# Shaping a Two-Helix Minibinder for a Tail Fiber Assembly Protein

The target is a tail fiber assembly protein, and the surface covered by the binder combines strands with loops. The strands contribute the target's Thr3, Ile11, Ile12, Val14, His15, Asn16, Tyr23 and Leu61. Around them lie loop residues including Met1, Lys20, Thr21, Val48 to Leu50, Tyr54, Glu63, Ile64 and Tyr75. It is a mixed surface, with greasy patches, aromatic rings, polar groups and a few charges.

Target sequence: MATKAINKNGIITVHNGVPKTLYSSSGTYLNAQAMSEASLREAGLYDVVLPEDYNVAIHDLSEIFWDSANAVFTYTKSDKTWSQSLADMKTAKIANLKANANSKLAETDWYIIRKNDDGTAVPSDITTARAAIRTAVGTKETEINALTEKSAVVLYDINLD

The binder is a 68-residue minibinder whose two helices both touch this surface.

Starting binder sequence: DEFMDIEFDEESLEEFIENVEEYLEVQQEFNNNFGSLSDDEKDEYEEMLEQYEIVIIEQLKAMARSLQ

Predicted structure:
Amino acid sequence: MATKAINKNGIITVHNGVPKTLYSSSGTYLNAQAMSEASLREAGLYDVVLPEDYNVAIHDLSEIFWDSANAVFTYTKSDKTWSQSLADMKTAKIANLKANANSKLAETDWYIIRKNDDGTAVPSDITTARAAIRTAVGTKETEINALTEKSAVVLYDINLD
Amino acid sequence: DEFMDIEFDEESLEEFIENVEEYLEVQQEFNNNFGSLSDDEKDEYEEMLEQYEIVIIEQLKAMARSLQ
């Protein structure tokens, strides 16, 4: 299903595919879904395409417009701006990274509590897994702090799974 | 007439509600099956969700223009 749009008297209306009723400058078509592709294009209904490499997390879209060269409705993209400073964005990302790590370590904290309570050894695979989490956090924190662009901070993957 | 133009009539509202409901169903299906989907299948879901999001955003813009 392709996103479609039509310009009627300067107003661009966007649809999820072909609408049941198509309001065109050439008339109103009550059974538009029965129309051929050629008839829909003649009435002014065309595809909507997104700009190349669009990512909603780091880009804004312009208002929709008609691209006569490609016979489609489209957008231009621009880089998002954030009012938060780069340093504050890094601090927030690192805080979320550490929250993820604390959540994962919590799953095995009872082994540590049991060892302290009655001396039962923590299985070595658990000790290794916990150390791996702490090492990953340190590595990712260093990488986050080295980033020079706000968009890179936004896109940085803090998943520890 | 004090009613909105064509872009904010009852049919347009029905289309909007249907798009939102379909979007949420597709999102839930994607989330529920994520671990079993191939990379190509994930790409297809992501493209579908993106198309719904664009349509919904444009419909919200049209509603906002009709209220001014």

In the starting model, helix 1 offered mostly polar contacts: the binder's Glu11 hydrogen-bonded to the target's Thr21, Glu15 to His15 and Asn19 to Asn16. Helix 2 mixed its chemistry. Glu50 and Ile54 lay against the target's Leu50, Val55 sat by Thr3, His15 and Asn16, Glu58 met Val14 and Tyr75, and Lys61 formed a salt bridge with Glu63.

No laboratory measurement stands behind what follows: the structures were computed, and so was the verdict on every mutant. Each mutant was compared with the incumbent, the best design up to that point.

## Helix 2 beside Val14 and Tyr75

Carrying Ile6 to Val in helix 1 and Glu58 to Pro in helix 2, the binder was predicted to be severely impaired in binding relative to the incumbent, here the starting design. Ile6 had no steady contact with the target. Glu58 had rested against the target's Val14 and Tyr75 and hydrogen-bonded to Tyr75. No reliable placement emerged for the mutant, so its new contacts cannot be read. Proline commonly disrupts helices and cannot supply glutamate's acid group, which may explain the result, although the two replacements were not separated. The starting design remained the incumbent.

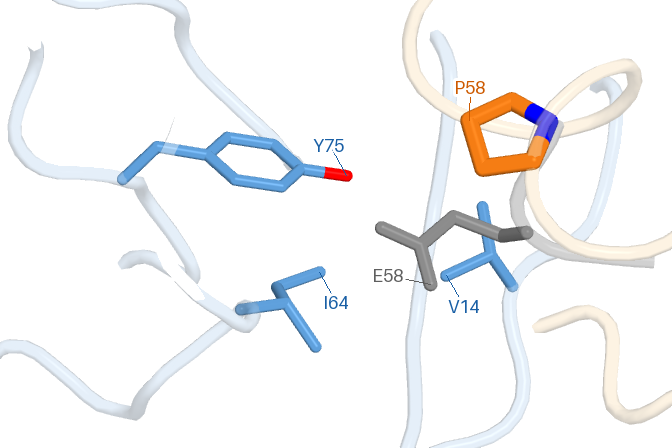
Binder replacement Glu58 to Pro, laid onto the earlier design's pose, with the old side chain gray, the new one orange and the target's Val14, Ile64 and Tyr75 blue. Dashes in these pictures mark polar contacts in a single prediction; only those that persist from model to model count as bonds in the text.

Were the binder to take on Glu7 to Tyr in helix 1 with Gln51 to Asn and Val55 to Leu in helix 2, the predicted result would be a large loss of binding. Glu7 had no steady contact, and Gln51 only grazed the target's Met1 and Thr3. Val55 was the established contact, lying against Thr3, His15 and Asn16. Leucine is also greasy but larger, so a tight fit there may have been upset; with three replacements and no dependable model of the complex, that remains a guess. The starting design was kept.

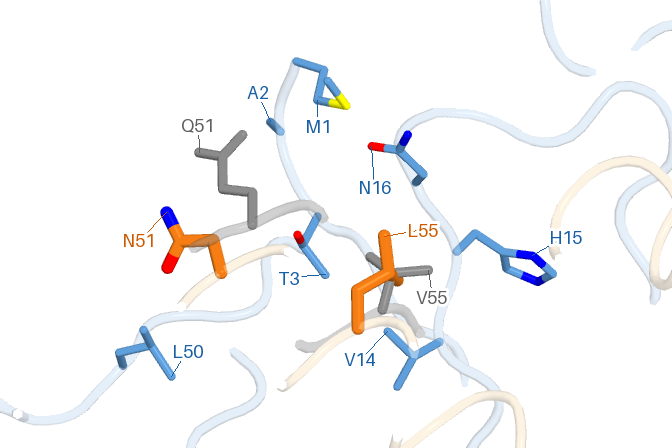
Binder replacements Val55 to Leu and Gln51 to Asn, shown near the target's Met1, Ala2, Thr3, Val14, His15, Asn16 and Leu50.

## Around Tyr23 and Leu50

Phe8 to Gln and Ser12 to Asp in helix 1, with Gln51 to Tyr in helix 2, together appeared to improve predicted binding to the target by a large margin. Gln8 now lay against the target's Tyr23, where Phe8 had made no steady contact. Asp12, like Ser12, touched nothing steadily. Tyr51 replaced a glancing touch with packing on Thr3, Val49 and Leu50, plus a side-chain hydrogen bond to the backbone of Leu50. Elsewhere, the binder's Glu14 gained a salt bridge with the target's Lys20, while Glu50 lost its packing on Leu50. Tyrosine's broad ring and polar hydroxyl plausibly suit this spot, but the gain belongs to the trio. This mutant became the incumbent.

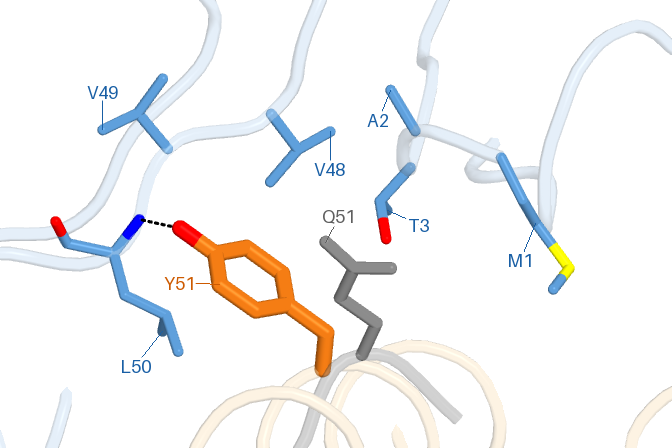
Binder replacement Gln51 to Tyr, shown with the target's Met1, Ala2, Thr3, Val48, Val49 and Leu50.

A change was made to the incumbent: Gln8 to Met and Glu18 to Lys in helix 1, and Ile54 to Gln in helix 2. The predicted outcome for binding was a steep decline. Before the change, Gln8 packed on the target's Tyr23, Glu18 formed a salt bridge with Lys20, and Ile54 lay against Leu50 and Tyr75. The mutant's own contacts could not be resolved. Placing a lysine near the target's lysine would swap attraction for repulsion, a likely contributor, though not one that can be isolated. The incumbent stood.

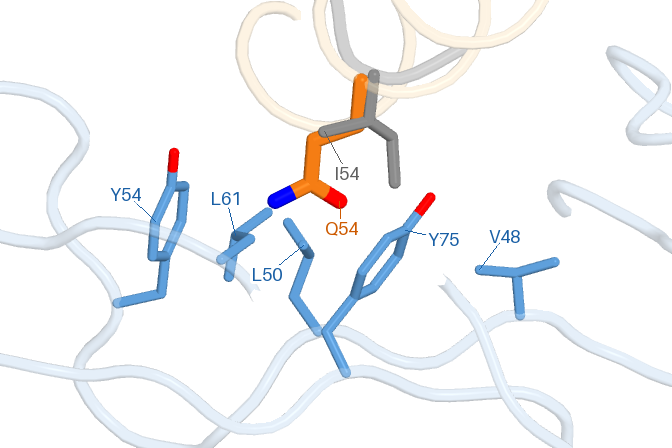
Binder replacement Ile54 to Gln, laid onto the earlier design's pose beside the target's Val48, Leu50, Tyr54, Leu61 and Tyr75.

Carrying Phe34 to Leu at the end of helix 1, with Glu50 to Gln and Glu58 to Phe in helix 2, the binder was predicted to be far weaker than the incumbent. Phe34 had merely brushed the target's Asn159. Glu50 packed on Tyr54, and Glu58 both packed on Val14 and Tyr75 and hydrogen-bonded to Tyr75. Phenylalanine could pack but has no polar group with which to keep that hydrogen bond, a possible part of the loss. The model gave no trustworthy arrangement to test this, and the incumbent was retained.

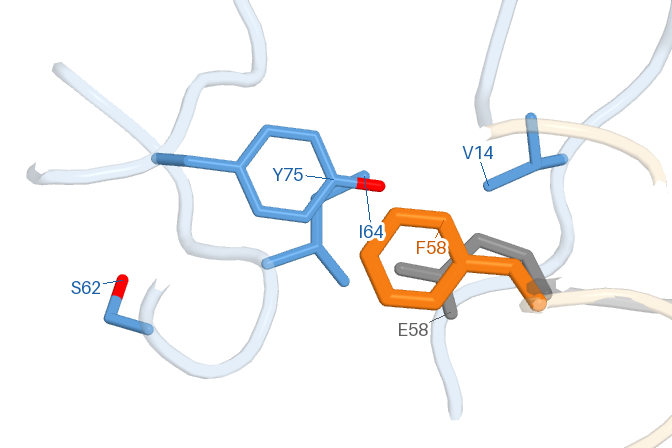
Binder replacement Glu58 to Phe, laid onto the earlier design's pose near the target's Val14, Ser62, Ile64 and Tyr75.

Were the binder to take on Glu18 to Asp in helix 1 with Tyr51 to Pro and Glu58 to Lys in helix 2, a large loss of binding would be expected. All three positions had been in use: Glu18 in its salt bridge with the target's Lys20, Tyr51 on Thr3, Val49 and Leu50, and Glu58 at Val14 and Tyr75. Aspartate keeps its charge on a shorter side chain, whereas proline discards tyrosine's ring and may disturb the helix. Which replacement mattered most is unknown, as the mutant settled into no clear pose. The incumbent did not change.

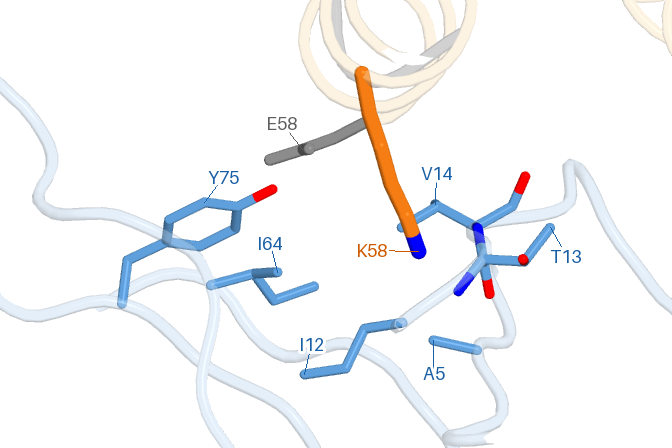
Binder replacement Glu58 to Lys, laid onto the earlier design's pose near the target's Ala5, Ile12, Thr13, Val14, Ile64 and Tyr75.

## His15 and the neighboring contacts

Glu15 to Asn in helix 1, together with Ile54 to Met and Glu58 to Ala in helix 2, appeared to impair predicted binding to the target severely. Glu15 had packed on the target's His15 and hydrogen-bonded to it. Ile54 had covered Leu50 and Tyr75, and Glu58 had served Val14 and Tyr75. Asparagine is shorter than glutamate and uncharged, so it may be a poorer partner for the histidine. The other two replacements could equally have contributed, and the new contacts were too uncertain to interpret. The incumbent held its place.

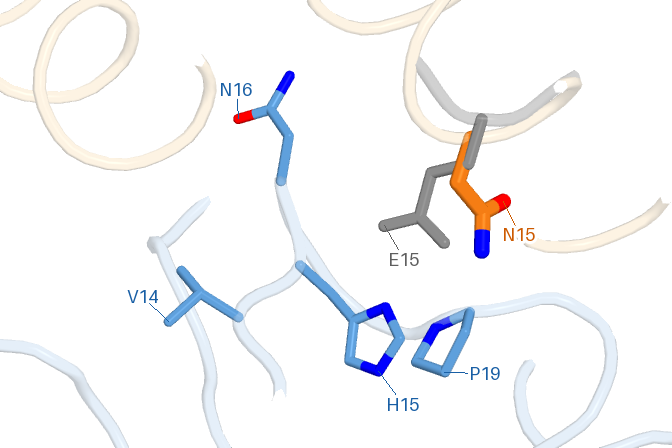
Binder replacement Glu15 to Asn, laid onto the earlier design's pose beside the target's Val14, His15, Asn16 and Pro19.

A change was made to the incumbent: Met4 to Leu and Glu22 to Leu in helix 1, and Tyr51 to Asn in helix 2. The predicted outcome for binding was a marked decline. This time the new contacts were legible. Met4 had packed on the target's Tyr23 and Thr28, but Leu4 only skimmed Tyr23. Glu22 lost its hydrogen bond to Asn16, and Asn51 kept just a faint touch on Met1 and Thr3. The salt bridges from the binder's Glu14 and Glu18 to Lys20 also vanished, although Glu50 regained packing on Leu50. Asparagine's lack of an aromatic ring probably explains the thinner contact at position 51, but the decline was shared. The mutant was set aside.

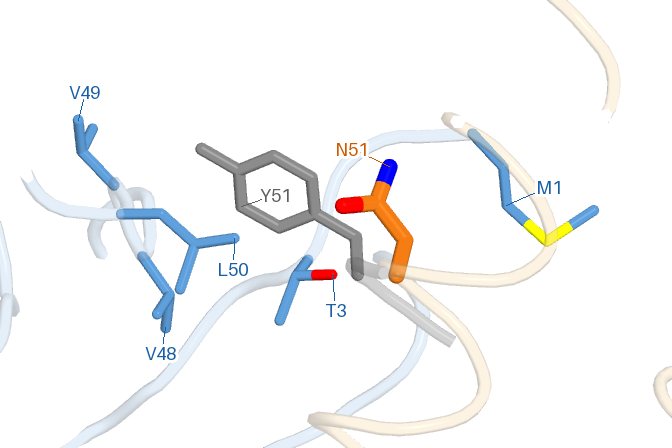
Binder replacement Tyr51 to Asn, shown beside the target's Met1, Thr3, Val48, Val49 and Leu50.

Carrying Gln8 to Glu and Glu15 to Gln in helix 1, with Glu50 to Ile in helix 2, the binder was predicted to be much worse at binding than the incumbent. Gln8 had packed on the target's Tyr23, Glu15 had both packed on and hydrogen-bonded to His15, and Glu50 had lain against Tyr54. Glutamine nearly matches glutamate in size but lacks its charge, so the loss of an acid beside the histidine may have hurt. No firm structure was available to confirm it, and the incumbent continued.

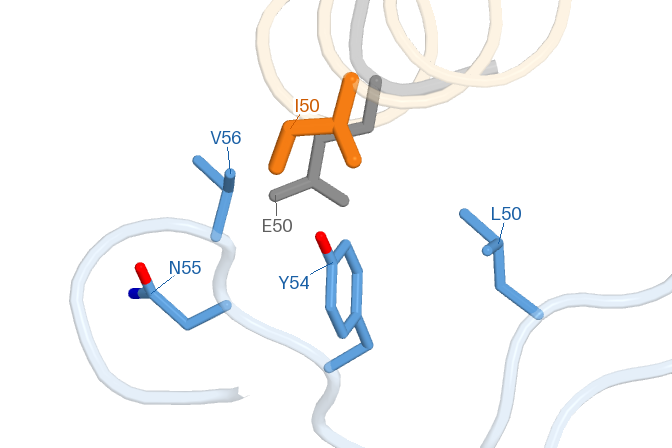
Binder replacement Glu50 to Ile, laid onto the earlier design's pose near the target's Leu50, Tyr54, Asn55 and Val56.

Were the binder to take on Glu11 to Asp in helix 1 and Lys61 to Leu in helix 2, the predicted result would be a large loss of binding. Glu11 had hydrogen-bonded to the target's Thr21 and Tyr23, while Lys61 had formed a salt bridge with Glu63. Leucine cannot form a salt bridge, and aspartate has a shorter reach than glutamate; either could matter. The pair was not split, and its pose was unreliable. The incumbent remained.

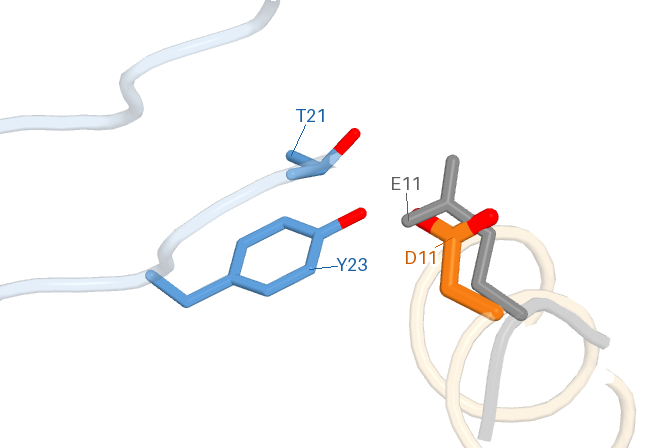
Binder replacement Glu11 to Asp, laid onto the earlier design's pose beside the target's Thr21 and Tyr23.

## The loop at Tyr54

Glu50 to Tyr and Glu58 to Gln, both in helix 2, appeared to impair predicted binding to the target heavily. Glu50 had packed on the target's Tyr54, and Glu58 had packed on Val14 and Tyr75 while hydrogen-bonding to the latter. Glutamine can still hydrogen-bond but carries no charge, and tyrosine is much bulkier than glutamate. Either difference might be costly, yet the model showed no settled contacts that could decide between them. The incumbent was unchanged.

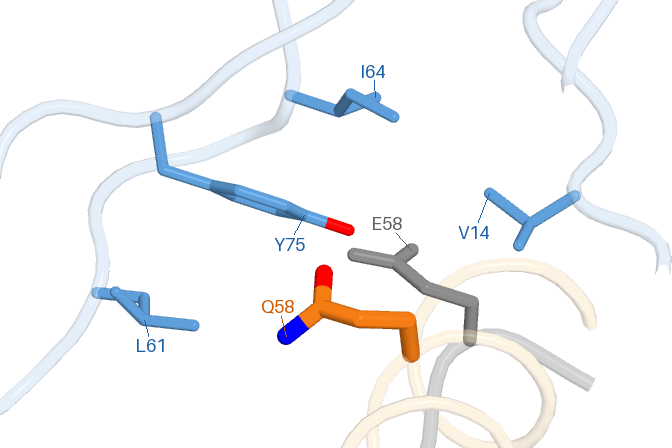
Binder replacement Glu58 to Gln, shown near the target's Val14, Leu61, Ile64 and Tyr75.

A change was made to the incumbent: Gly35 to Ser near the end of helix 1, and Glu50 to Ala in helix 2. The predicted outcome for binding was a clear improvement. Position 35 touched nothing steadily before or after. Ala50 still packed on the target's Tyr54, and the binder's Gln59 gained a side-chain hydrogen bond to the backbone of Val14. Alanine's small size may let the helix sit comfortably by the tyrosine, although the serine's share is unknown. This mutant became the new incumbent.

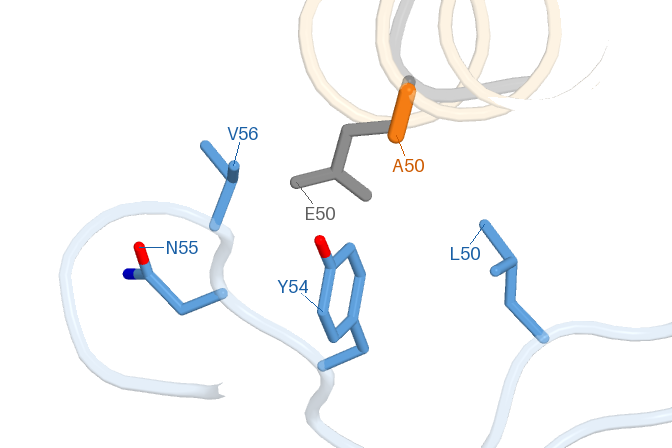
Binder replacement Glu50 to Ala, shown near the target's Leu50, Tyr54, Asn55 and Val56.

Carrying Ile54 to Gly, Val55 to Arg and Arg65 to Phe, all in helix 2, the binder was predicted to be drastically impaired in binding relative to the incumbent. Ile54 had covered the target's Leu50 and Tyr75, and Val55 had packed on Thr3, His15 and Asn16. Arg65 had scarcely met Ile11 and Ile12. Glycine removes the whole greasy side chain, while arginine puts a long, charged one in place of compact valine; both seem poor exchanges. No dependable pose showed which weighed more. The incumbent survived.

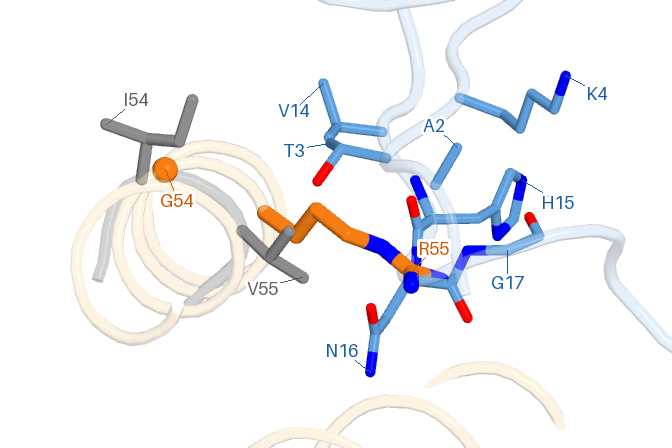
Binder replacements Val55 to Arg and Ile54 to Gly, laid onto the earlier design's pose near the target's Ala2, Thr3, Lys4, Val14, His15, Asn16 and Gly17.

## Asn16 and its surroundings

Were the binder to take on Glu7 to Lys and Asn19 to Asp in helix 1, with Glu47 to Lys in helix 2, the predicted result would be a clear improvement in binding. Positions 7 and 47 had no steady target contact before or after. Asp19 kept the hydrogen bond to the target's Asn16 and added packing against it. Meanwhile, Val55 lost its contact with Thr3, and Glu58 no longer packed on Tyr75. The contacts do not fully account for the gain, and the lysines' part in it cannot be told. The mutant was adopted as the incumbent.

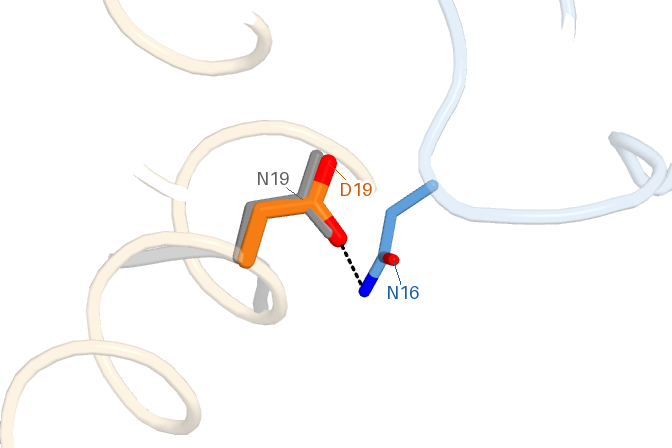
Binder replacement Asn19 to Asp, shown beside the target's Asn16.

Gln8 to Leu in helix 1 and Ala50 to Phe in helix 2 appeared to impair predicted binding to the target severely. Leu8 lost the packing on the target's Tyr23, and the binder's Glu11 lost its hydrogen bond to that same tyrosine. Phe50, by contrast, gained contacts, touching Leu50, Val56 and Leu61 as well as Tyr54. More contact therefore did not mean a better prediction; phenylalanine's bulk may have cost more than its packing returned. The incumbent was kept.

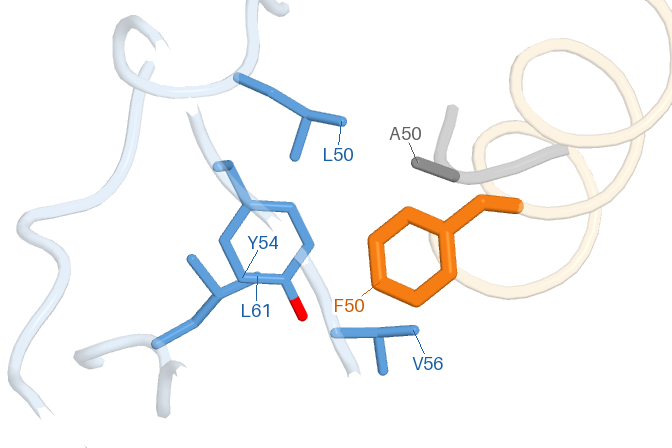
Binder replacement Ala50 to Phe, shown among the target's Leu50, Tyr54, Val56 and Leu61.

A change was made to the incumbent: Asp19 to Leu in helix 1, with Tyr51 to Met and Lys61 to Arg in helix 2. The predicted outcome for binding was a plain decline. Leu19 still packed on the target's Asn16 but lost the hydrogen bond. Met51 packed on Thr3, Val48 and Leu50 without tyrosine's hydrogen bond to the Leu50 backbone. Arg61 kept a positive charge yet lost the salt bridge with Glu63. Ile54 gained contacts with Tyr54 and Leu61, while Val55 exchanged His15 and Asn16 for Thr3. The lost polar links may have outweighed the added greasy contacts. The incumbent stayed.

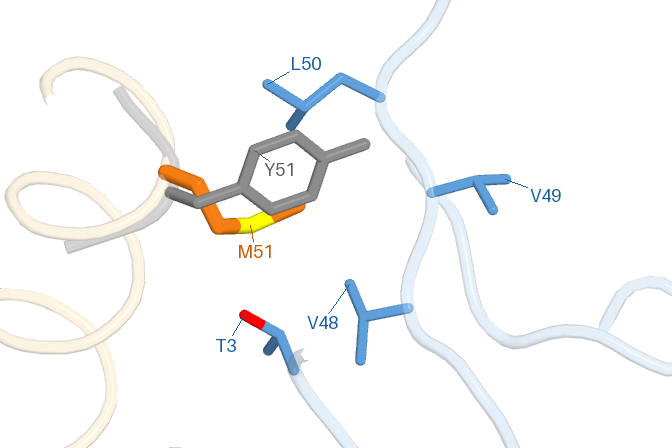
Binder replacement Tyr51 to Met, shown near the target's Thr3, Val48, Val49 and Leu50.

Carrying Met4 to Leu and Glu22 to Ala in helix 1, with Tyr52 to Phe in helix 2, the binder was predicted to be essentially unchanged in binding relative to the incumbent. Position 4 had no steady contact in either model, and position 52 only grazed the target's Asn16 in both. Ala22 lost glutamate's hydrogen bond to Asn16, and Asp19 lost its contacts there too. The contacts do not explain why these losses cost so little. With no gain, the mutant was not carried forward.

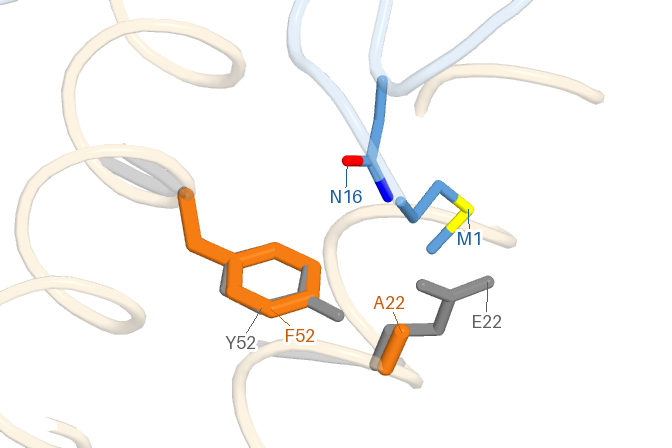
Binder replacements Tyr52 to Phe and Glu22 to Ala, shown beside the target's Met1 and Asn16.

## The assembled interface

The overall best was the mutant that introduced Lys7, Asp19 and Lys47, built on the earlier Gln8, Asp12, Tyr51, Ser35 and Ala50. It was predicted to bind far better than the starting design, with a confidently modelled interface.

Final binder sequence: DEFMDIKQDEEDLEEFIEDVEEYLEVQQEFNNNFSSLSDDEKDEYEKMLAYYEIVIIEQLKAMARSLQ

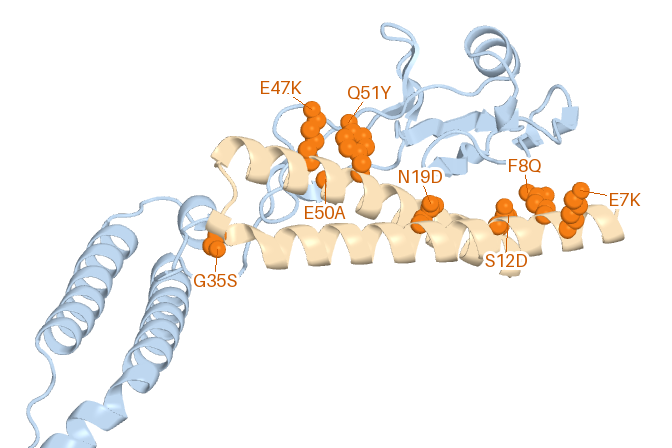
The whole final complex, with the target pale blue, the binder pale orange and the side chains that differ from the start shown as orange spheres.

## What this surface wants from a binder

The predictions favor a polar helix 1. Glutamates at positions 11 and 15 serve the target's Thr21, Tyr23 and His15, and their tested replacements all came with large predicted losses. Uncharged, polar Gln8 suits Tyr23 better than the methionine, glutamate or leucine tried there, as far as grouped edits can show. Asp19 is favored beside Asn16, but contacts to that residue may be partly dispensable, since the last mutant lost several without a predicted penalty.

On helix 2, the predictions favor Tyr51, whose ring and hydroxyl both engage the loop around Leu50; proline, asparagine and methionine all appeared in weaker mutants. Small Ala50 is favored near Tyr54, while large side chains there are best avoided. Ile54 and Val55 look best left as compact, greasy residues. Glu58 should stay acidic beside Val14 and Tyr75, for none of its five replacements appeared in a successful mutant. Lys61 is favored opposite Glu63, where even arginine lost the salt bridge.

Most of these edits were tested in groups, so each preference is a lead rather than a proven rule. The broader lesson is to match charge, size and polarity together, and not to count extra contact as a gain in itself.